Redesigning a nanobody against a Persicobacter lipocalin-like protein

The target is a lipocalin-like domain-containing protein from Persicobacter: MNPDGIWNYMEDFGYGKSFGTVEIKSANGIISGIFQLREESEGEAPFEVELKARGKIEDNHLKLQATDYKITKGDPEMDYQLDSWDGQIINDQLIVGEAEDAQGVLGIFTFKREKA

The starting nanobody, numbered sequentially along its chain, is: QVQLVESGGGLVQAGGSLRLSCAASGSTSNIYAMGWYRQAPGKQRELVAVITSYGMIVYADSVEGRSTISSDNAKNTVYLQLSSLKPEDTAVYYCNALQRKWDSFREYKRYWGQGTQVTVSS

Computed backbone of the complex, before any changes:
Amino acid sequence: MNPDGIWNYMEDFGYGKSFGTVEIKSANGIISGIFQLREESEGEAPFEVELKARGKIEDNHLKLQATDYKITKGDPEMDYQLDSWDGQIINDQLIVGEAEDAQGVLGIFTFKREKA
Amino acid sequence: QVQLVESGGGLVQAGGSLRLSCAASGSTSNIYAMGWYRQAPGKQRELVAVITSYGMIVYADSVEGRSTISSDNAKNTVYLQLSSLKPEDTAVYYCNALQRKWDSFREYKRYWGQGTQVTVSS
């Protein structure tokens, strides 16, 4: 399957949620992603972040590691913890998996593709 | 500690239905996700369905929608209703739970059940 394009993103990590879009591009076996996300957590002000990630598809799983972030709305001094993703490719429109940050926070996420 | 016990597996004819149950016991507060995974012979364990505390319900089934996950909070039990079963659904089905640690907002514990065999005959 070709993962390239824009996906809708949702994640639930127990005390909060994250949602937005991710744009995926692939070249030479390397997958790149740019996430544009809003995060809403219990007891914290919401914020928006852009994440850059790289990874690969292996054994029907999309595996991504965040390499960079930028707070696009909210406290620019926030120390955002970079994520890794391991998603099972269900079909051309759905990827489902787990995301974990460097502190060990684990969420359930989806990539859902909009129909053309 | 949380213990997960699956039930409801067995042998069923193609086209039939089964309801799998997973009862959680022990220190069950702050469980924020429960779900079902399966592993067929010679294959990797794969997600089947998950339900989360913020109401996310996700299925790994085909677009045909042959499964439904639900919960009974009074019994700390999660169900997976499987219908229109096919031989390729034959697998060991495992319950999984994620619990937020009470003394840490950011950390989690993961629990697995022992699994229940589902066998679909043609």

All structures and binding outcomes here are computed predictions, and none has been measured.

Q: The nanobody's Thr52, in CDR2, hydrogen-bonds to target Asp12 and touches Ile108. What does Thr52Val do?

A: It is predicted to diminish binding, so the starting design remains the current lead. The mutant cannot be placed reliably. Valine has threonine's shape without its hydroxyl, suggesting that the hydrogen bond matters.

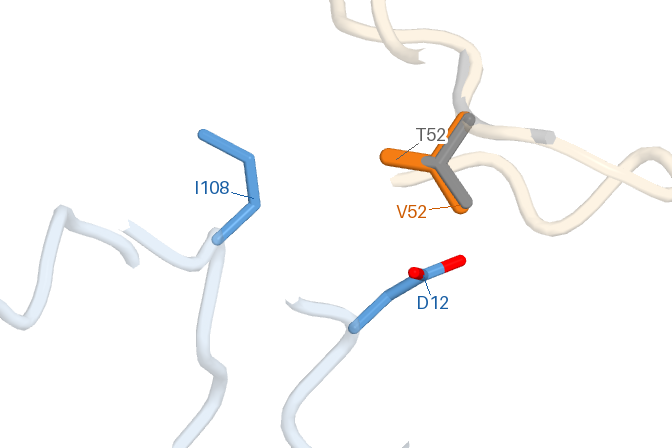
Thr52Val overlaid on the earlier pose, with the old side chain gray, the new one orange and target Asp12 and Ile108 blue. Each close-up shows one of several predicted models, with close polar atoms joined by dashes; only those that persist from model to model count as bonds in the text.

Q: Arg100, in CDR3, lies against target Tyr15 and forms a salt bridge with Glu42. How does Arg100Leu fare?

A: It is predicted to boost binding and becomes the current lead. Leucine gives up the salt bridge but keeps the ring contact, while binder Tyr108 gains contacts with target Phe13 and Val105. A compact hydrophobic group may suit this spot better than a charge.

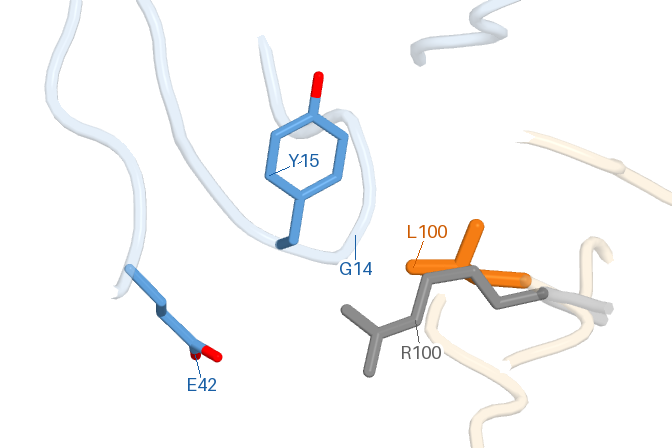
Arg100Leu with target Gly14, Tyr15 and Glu42.

Q: Tyr54, in CDR2, touches target Asp12 and Gly16 and hydrogen-bonds to Glu42, while CDR3's Arg110 pairs with target Glu98. What about Tyr54Leu/Arg110Thr?

A: This mutant scores below the current lead and has no dependable placement. Both replacements remove a polar link to a glutamate, so either could be responsible.

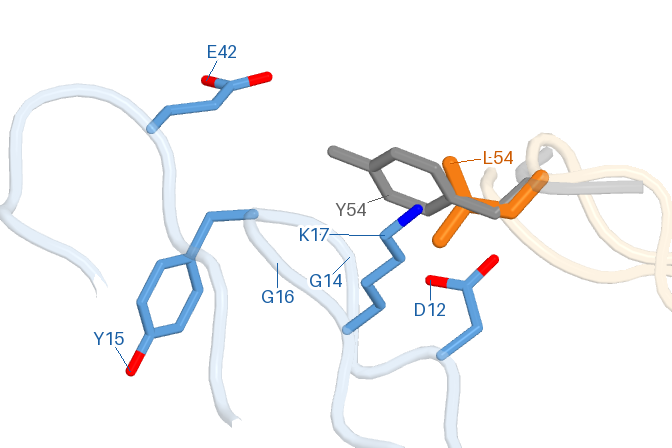
Tyr54Leu with target Asp12, Gly16 and Glu42.

Q: Met56, in CDR2, rests on target Met10, Glu11, Ile108 and Thr110. What happens with Met56Tyr?

A: The replacement is predicted to destabilize the complex, and the binding geometry becomes uncertain. Flexible methionine probably follows these strands more easily than a rigid ring.

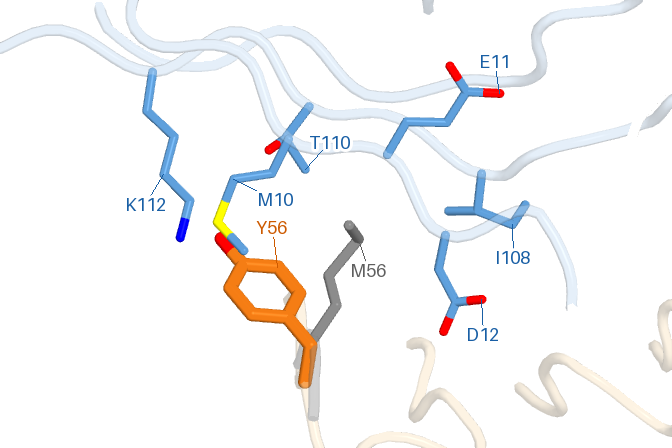
Met56Tyr overlaid on the earlier pose, with target Met10, Glu11, Ile108 and Thr110.

Q: In CDR3, Trp102 and Asp103 make no lasting contact, while Tyr108 touches target Val105 and Leu106 and hydrogen-bonds to the Phe13 backbone. How does Trp102Ser/Asp103Tyr/Tyr108Ser do?

A: The trio is predicted to be advantageous and is carried forward. Ser108 hydrogen-bonds to the backbone of target Gly104 and Leu106, Tyr103 reaches target Tyr15 and Glu42, and Ser102 stays free. Binder Arg106 also regains a salt bridge with target Glu44. A closer backbone fit and one less acid near an acidic surface may both help.

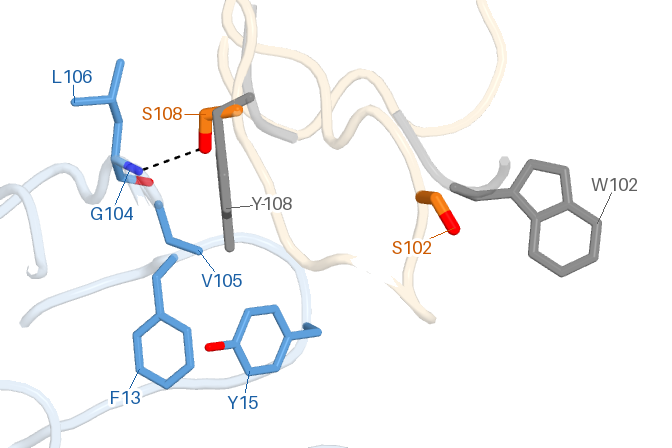
Tyr108Ser and Trp102Ser, with target Gly104, Val105 and Leu106.

Q: Val58, in CDR2, touches target Val96 and Thr110, and Arg106 meets target Tyr15 and Glu44. What comes of Val58Asp/Arg106Asn?

A: The pair is predicted to diminish binding sharply. The nanobody adopts another pose, with Asp58 by target Leu94 and Lys112 and Asn106 grazing target Lys63. A new salt bridge to Lys112 apparently cannot make up for the original contacts.

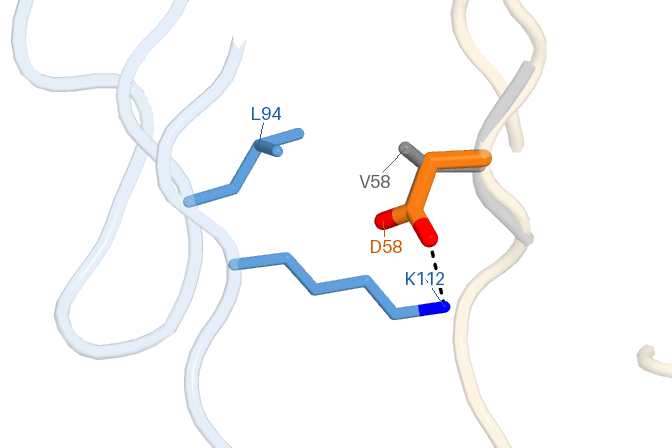
Val58Asp with target Leu94 and Lys112, the old binder overlaid on the new pose.

Q: Tyr54 now lies along target Asp12, Tyr15 and Gly16, still hydrogen-bonded to Glu42. What does Tyr54Asp do?

A: It is predicted to be very damaging, leaving no trustworthy binding mode. Aspartate lacks the ring's surface and reach, and target Asp12 and Glu42 probably repel it.

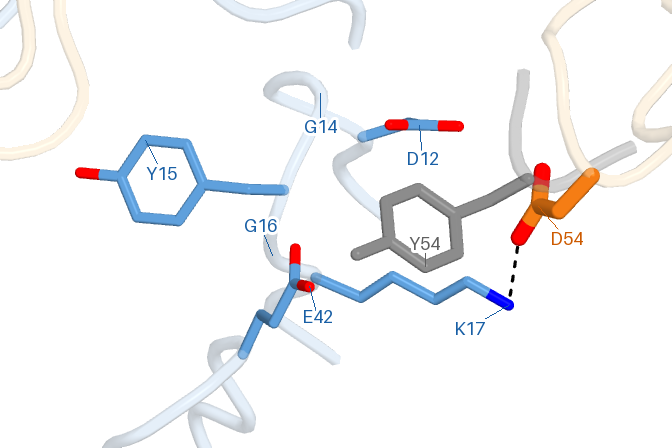
Tyr54Asp with target Asp12, Tyr15, Gly16 and Glu42.

Q: Tyr32, in CDR1, covers target Phe13, Gly14 and Leu106 and hydrogen-bonds to the Leu106 backbone. How does Tyr32Lys fare?

A: It scores far below the current lead, with its position unresolved. Although the target is acidic, this patch seems to favor a flat ring with a hydroxyl over a positive charge.

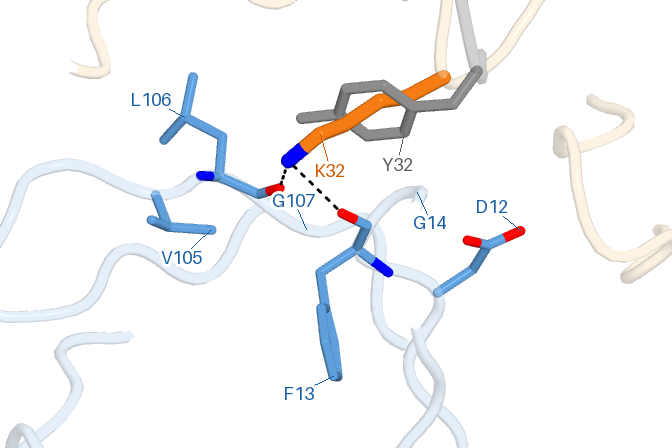
Tyr32Lys with target Phe13, Gly14 and Leu106.

Q: Val58 sits on target Val96 and Thr110, CDR3's Leu98 on target Leu106 and Ile108, and Leu100 on target Gly14 and Tyr15. What about Val58Tyr/Leu98Pro/Leu100Glu?

A: Together they are predicted to destabilize the complex severely, and no convincing arrangement emerges. Proline may distort the base of CDR3, and glutamate brings charge near target Glu42, but the individual effects cannot be separated.

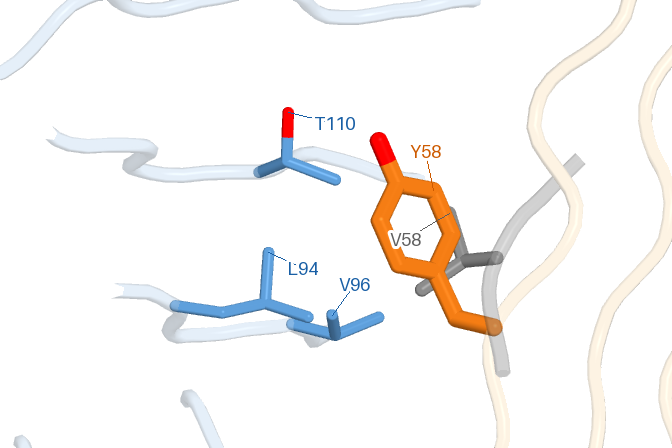
Val58Tyr with target Leu94, Val96 and Thr110.

Q: Leu98 spans target Leu106 and Ile108. What happens with Leu98Val?

A: Binding is predicted to diminish. Valine reaches only Leu106, and binder Leu100 loses touch with target Gly14. The shorter side chain probably underfills this hydrophobic patch.

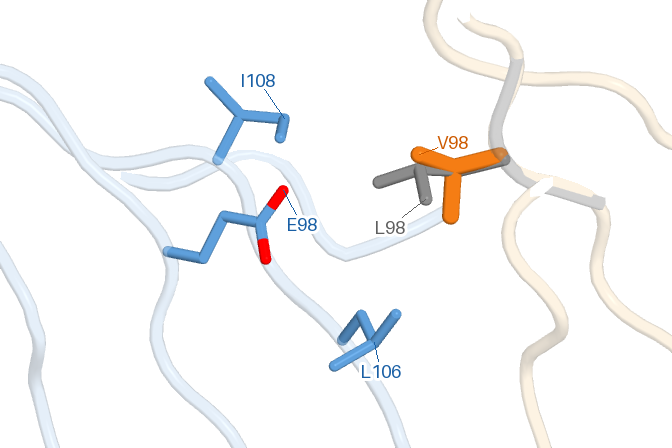
Leu98Val with target Glu98, Leu106 and Ile108.

Q: Arg110 forms a salt bridge with target Glu98 and touches Leu106. How does Arg110Lys do?

A: It scores above the current lead and takes its place. Lysine keeps both interactions, and the binder's framework residue Asp61 now touches target Asn91. Preserving the charge probably helps, though the contacts do not clearly explain the gain.

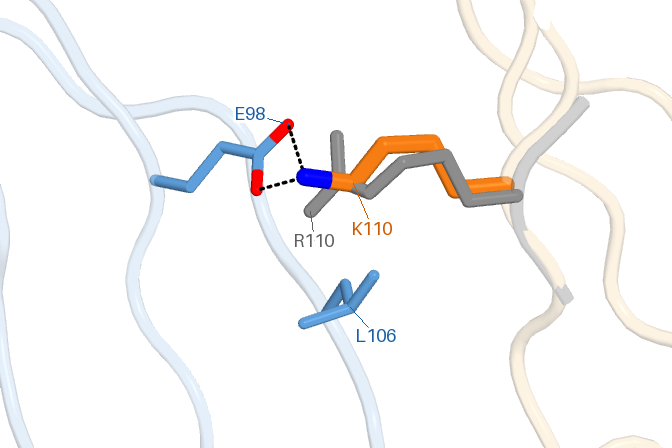
Arg110Lys with target Glu98 and Leu106.

Q: Val58 now touches just target Val96. What does Val58Tyr do alone?

A: It is predicted to be damaging. The ring spreads over target Leu94, Val96 and Thr110, while binder Lys110 loses contact with target Leu106. Extra bulk may shift the nanobody, so broader contact need not mean a better fit.

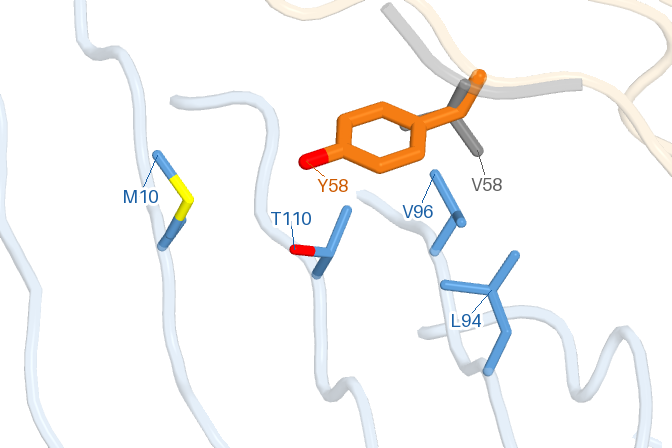
Val58Tyr with target Leu94, Val96 and Thr110.

Q: Thr52 and Ser53, in CDR2, both hydrogen-bond to target Asp12, and Ser108 lies along target Val105 and Leu106. What comes of Thr52Lys/Ser53Gln/Ser108Leu?

A: Predicted binding diminishes greatly, and the mutant finds no reliable placement. Each replacement swaps a small hydroxyl-bearing side chain for a larger one, plausibly crowding the interface and breaking hydrogen bonds.

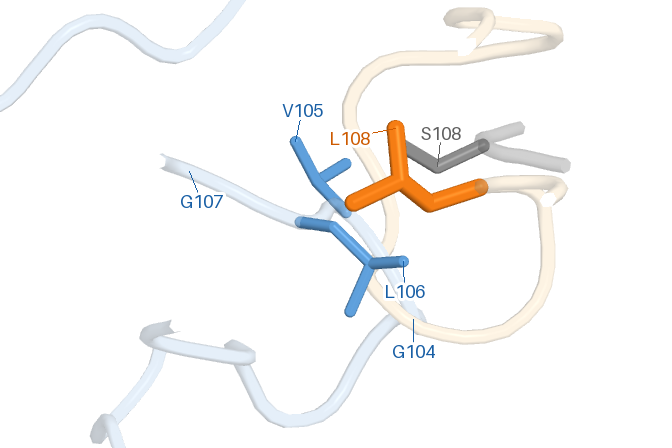
Ser108Leu overlaid on the earlier pose, with target Gly104, Val105 and Leu106.

Q: Leu100 touches target Gly14 and Tyr15, and Ser108 hydrogen-bonds to the target's Leu106 backbone. How does Leu100Ile/Ser108Tyr fare?

A: It scores well below the current lead. Isoleucine keeps leucine's partners, but the restored tyrosine bonds to the target's Phe13 backbone instead. Binder Val50 and Lys110 lose contact with target Ile108 and Leu106, respectively. Either replacement could be disturbing the fit along that strand.

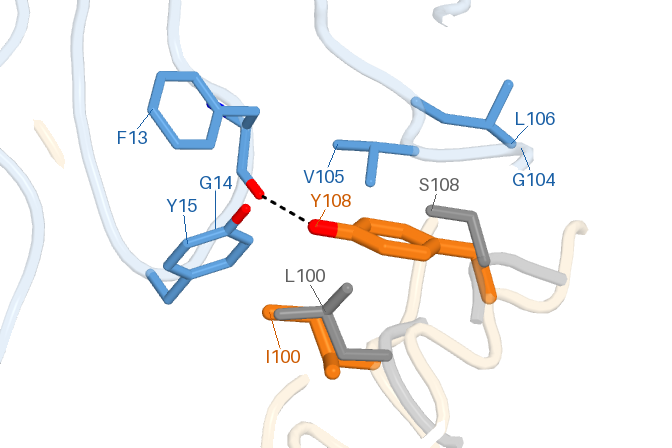
Ser108Tyr and Leu100Ile with target Phe13, Gly14, Tyr15 and Leu106.

Q: Tyr32 links target Phe13 and Gly14 with the Leu106 backbone, and Val58 touches target Val96. What about Tyr32Asn/Val58Leu?

A: The combination is predicted to be highly damaging. Leu58 adds target Thr110, but Asn32 retains only target Gly14. Losing the ring and its hydrogen bond is a likely cause, though leucine may contribute.

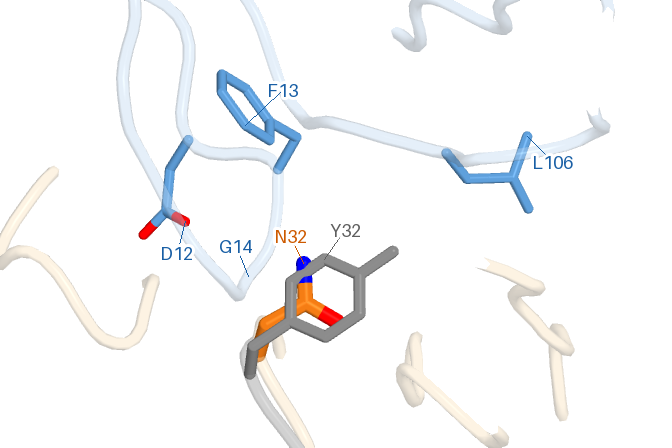
Tyr32Asn with target Phe13, Gly14 and Leu106.

Q: With Tyr32 in that same spot and Ser53 hydrogen-bonded to target Asp12, what does Tyr32Thr/Ser53Asn do?

A: It is predicted to destabilize the complex. Thr32 touches only target Gly14, and Asn53 merely brushes target Asp12. Both positions lose hydrogen bonds, suggesting that polarity is little use without the right geometry.

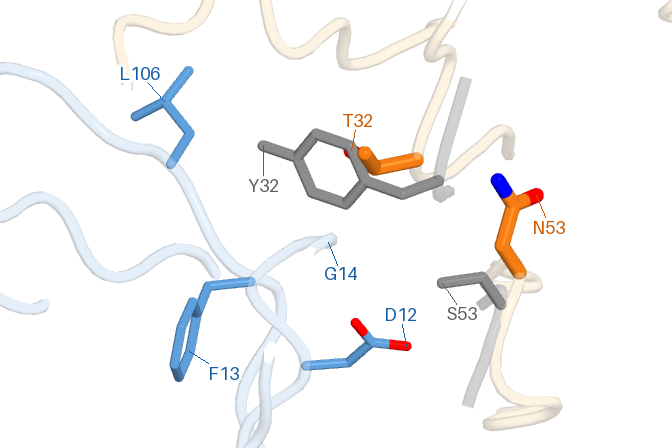
Tyr32Thr and Ser53Asn with target Asp12, Phe13, Gly14 and Leu106.

Q: Neither Ser29, in CDR1, nor Lys101, in CDR3, touches the target consistently. What happens with Ser29Phe/Lys101Arg?

A: The pair is predicted to boost binding and joins the current lead. Neither new residue makes lasting contact, although binder Lys110 now also rests against its salt-bridge partner, target Glu98. The contacts leave this gain largely unexplained.

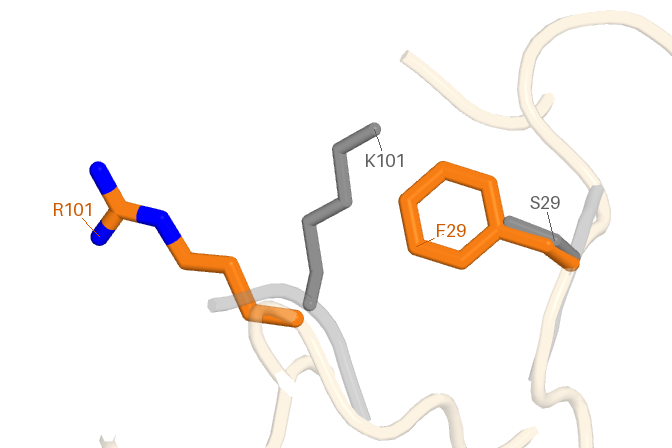
Ser29Phe and Lys101Arg, with no target residue close enough to draw.

Q: Tyr54 touches target Asp12, Gly16 and Lys17 and hydrogen-bonds to Glu42, while Ser108 bonds to the target's Leu106 backbone. How does Tyr54Ile/Ser108Leu do?

A: It scores far below the current lead. Ile54 stays by target Asp12 and picks up Met10, but loses the other partners. Leu108 adds target Tyr15 and drops its hydrogen bond. The new hydrophobic contacts seem a poor trade for the polar ones.

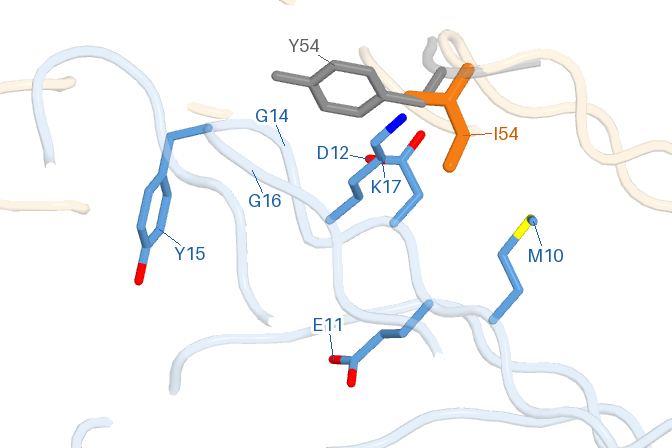
Tyr54Ile with target Met10, Asp12, Gly16 and Lys17.

The best design carries Ser29Phe/Arg100Leu/Lys101Arg/Trp102Ser/Asp103Tyr/Tyr108Ser/Arg110Lys. It is predicted to bind far better than the starting nanobody, with a confidently modelled interface.

Its sequence is: QVQLVESGGGLVQAGGSLRLSCAASGSTFNIYAMGWYRQAPGKQRELVAVITSYGMIVYADSVEGRSTISSDNAKNTVYLQLSSLKPEDTAVYYCNALQLRSYSFRESKKYWGQGTQVTVSS

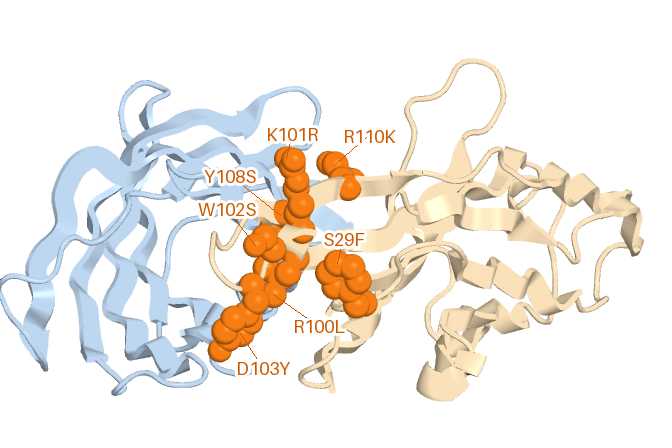
The final complex, with the target pale blue, the binder pale orange and the changed side chains as orange spheres.

The predictions favor a binder that grips target residues 12 to 17 with hydroxyls and rings. Small Thr52 and Ser53 hydrogen-bond to target Asp12, Tyr54 reaches target Glu42, and Tyr32 bridges target Phe13 and Gly14 to the Leu106 backbone. Every mutant that replaces one of these scores lower.

Across the target's hydrophobic surface, the predictions favor well-sized nonpolar side chains: flexible Met56 over target Met10 and Ile108, compact Val58 on target Val96, Leu98 on target Leu106 and Ile108, and Leu100 against target Tyr15. Serine appears to suit binder position 108, beside the target backbone, though it is never tested alone. Positive charge seems to belong at Arg106 and Lys110, facing target Glu44 and Glu98.

The predictions argue against charge in place of either key tyrosine, losing the hydroxyl at binder position 52, rings at 56 or 58, and a shorter side chain at 98.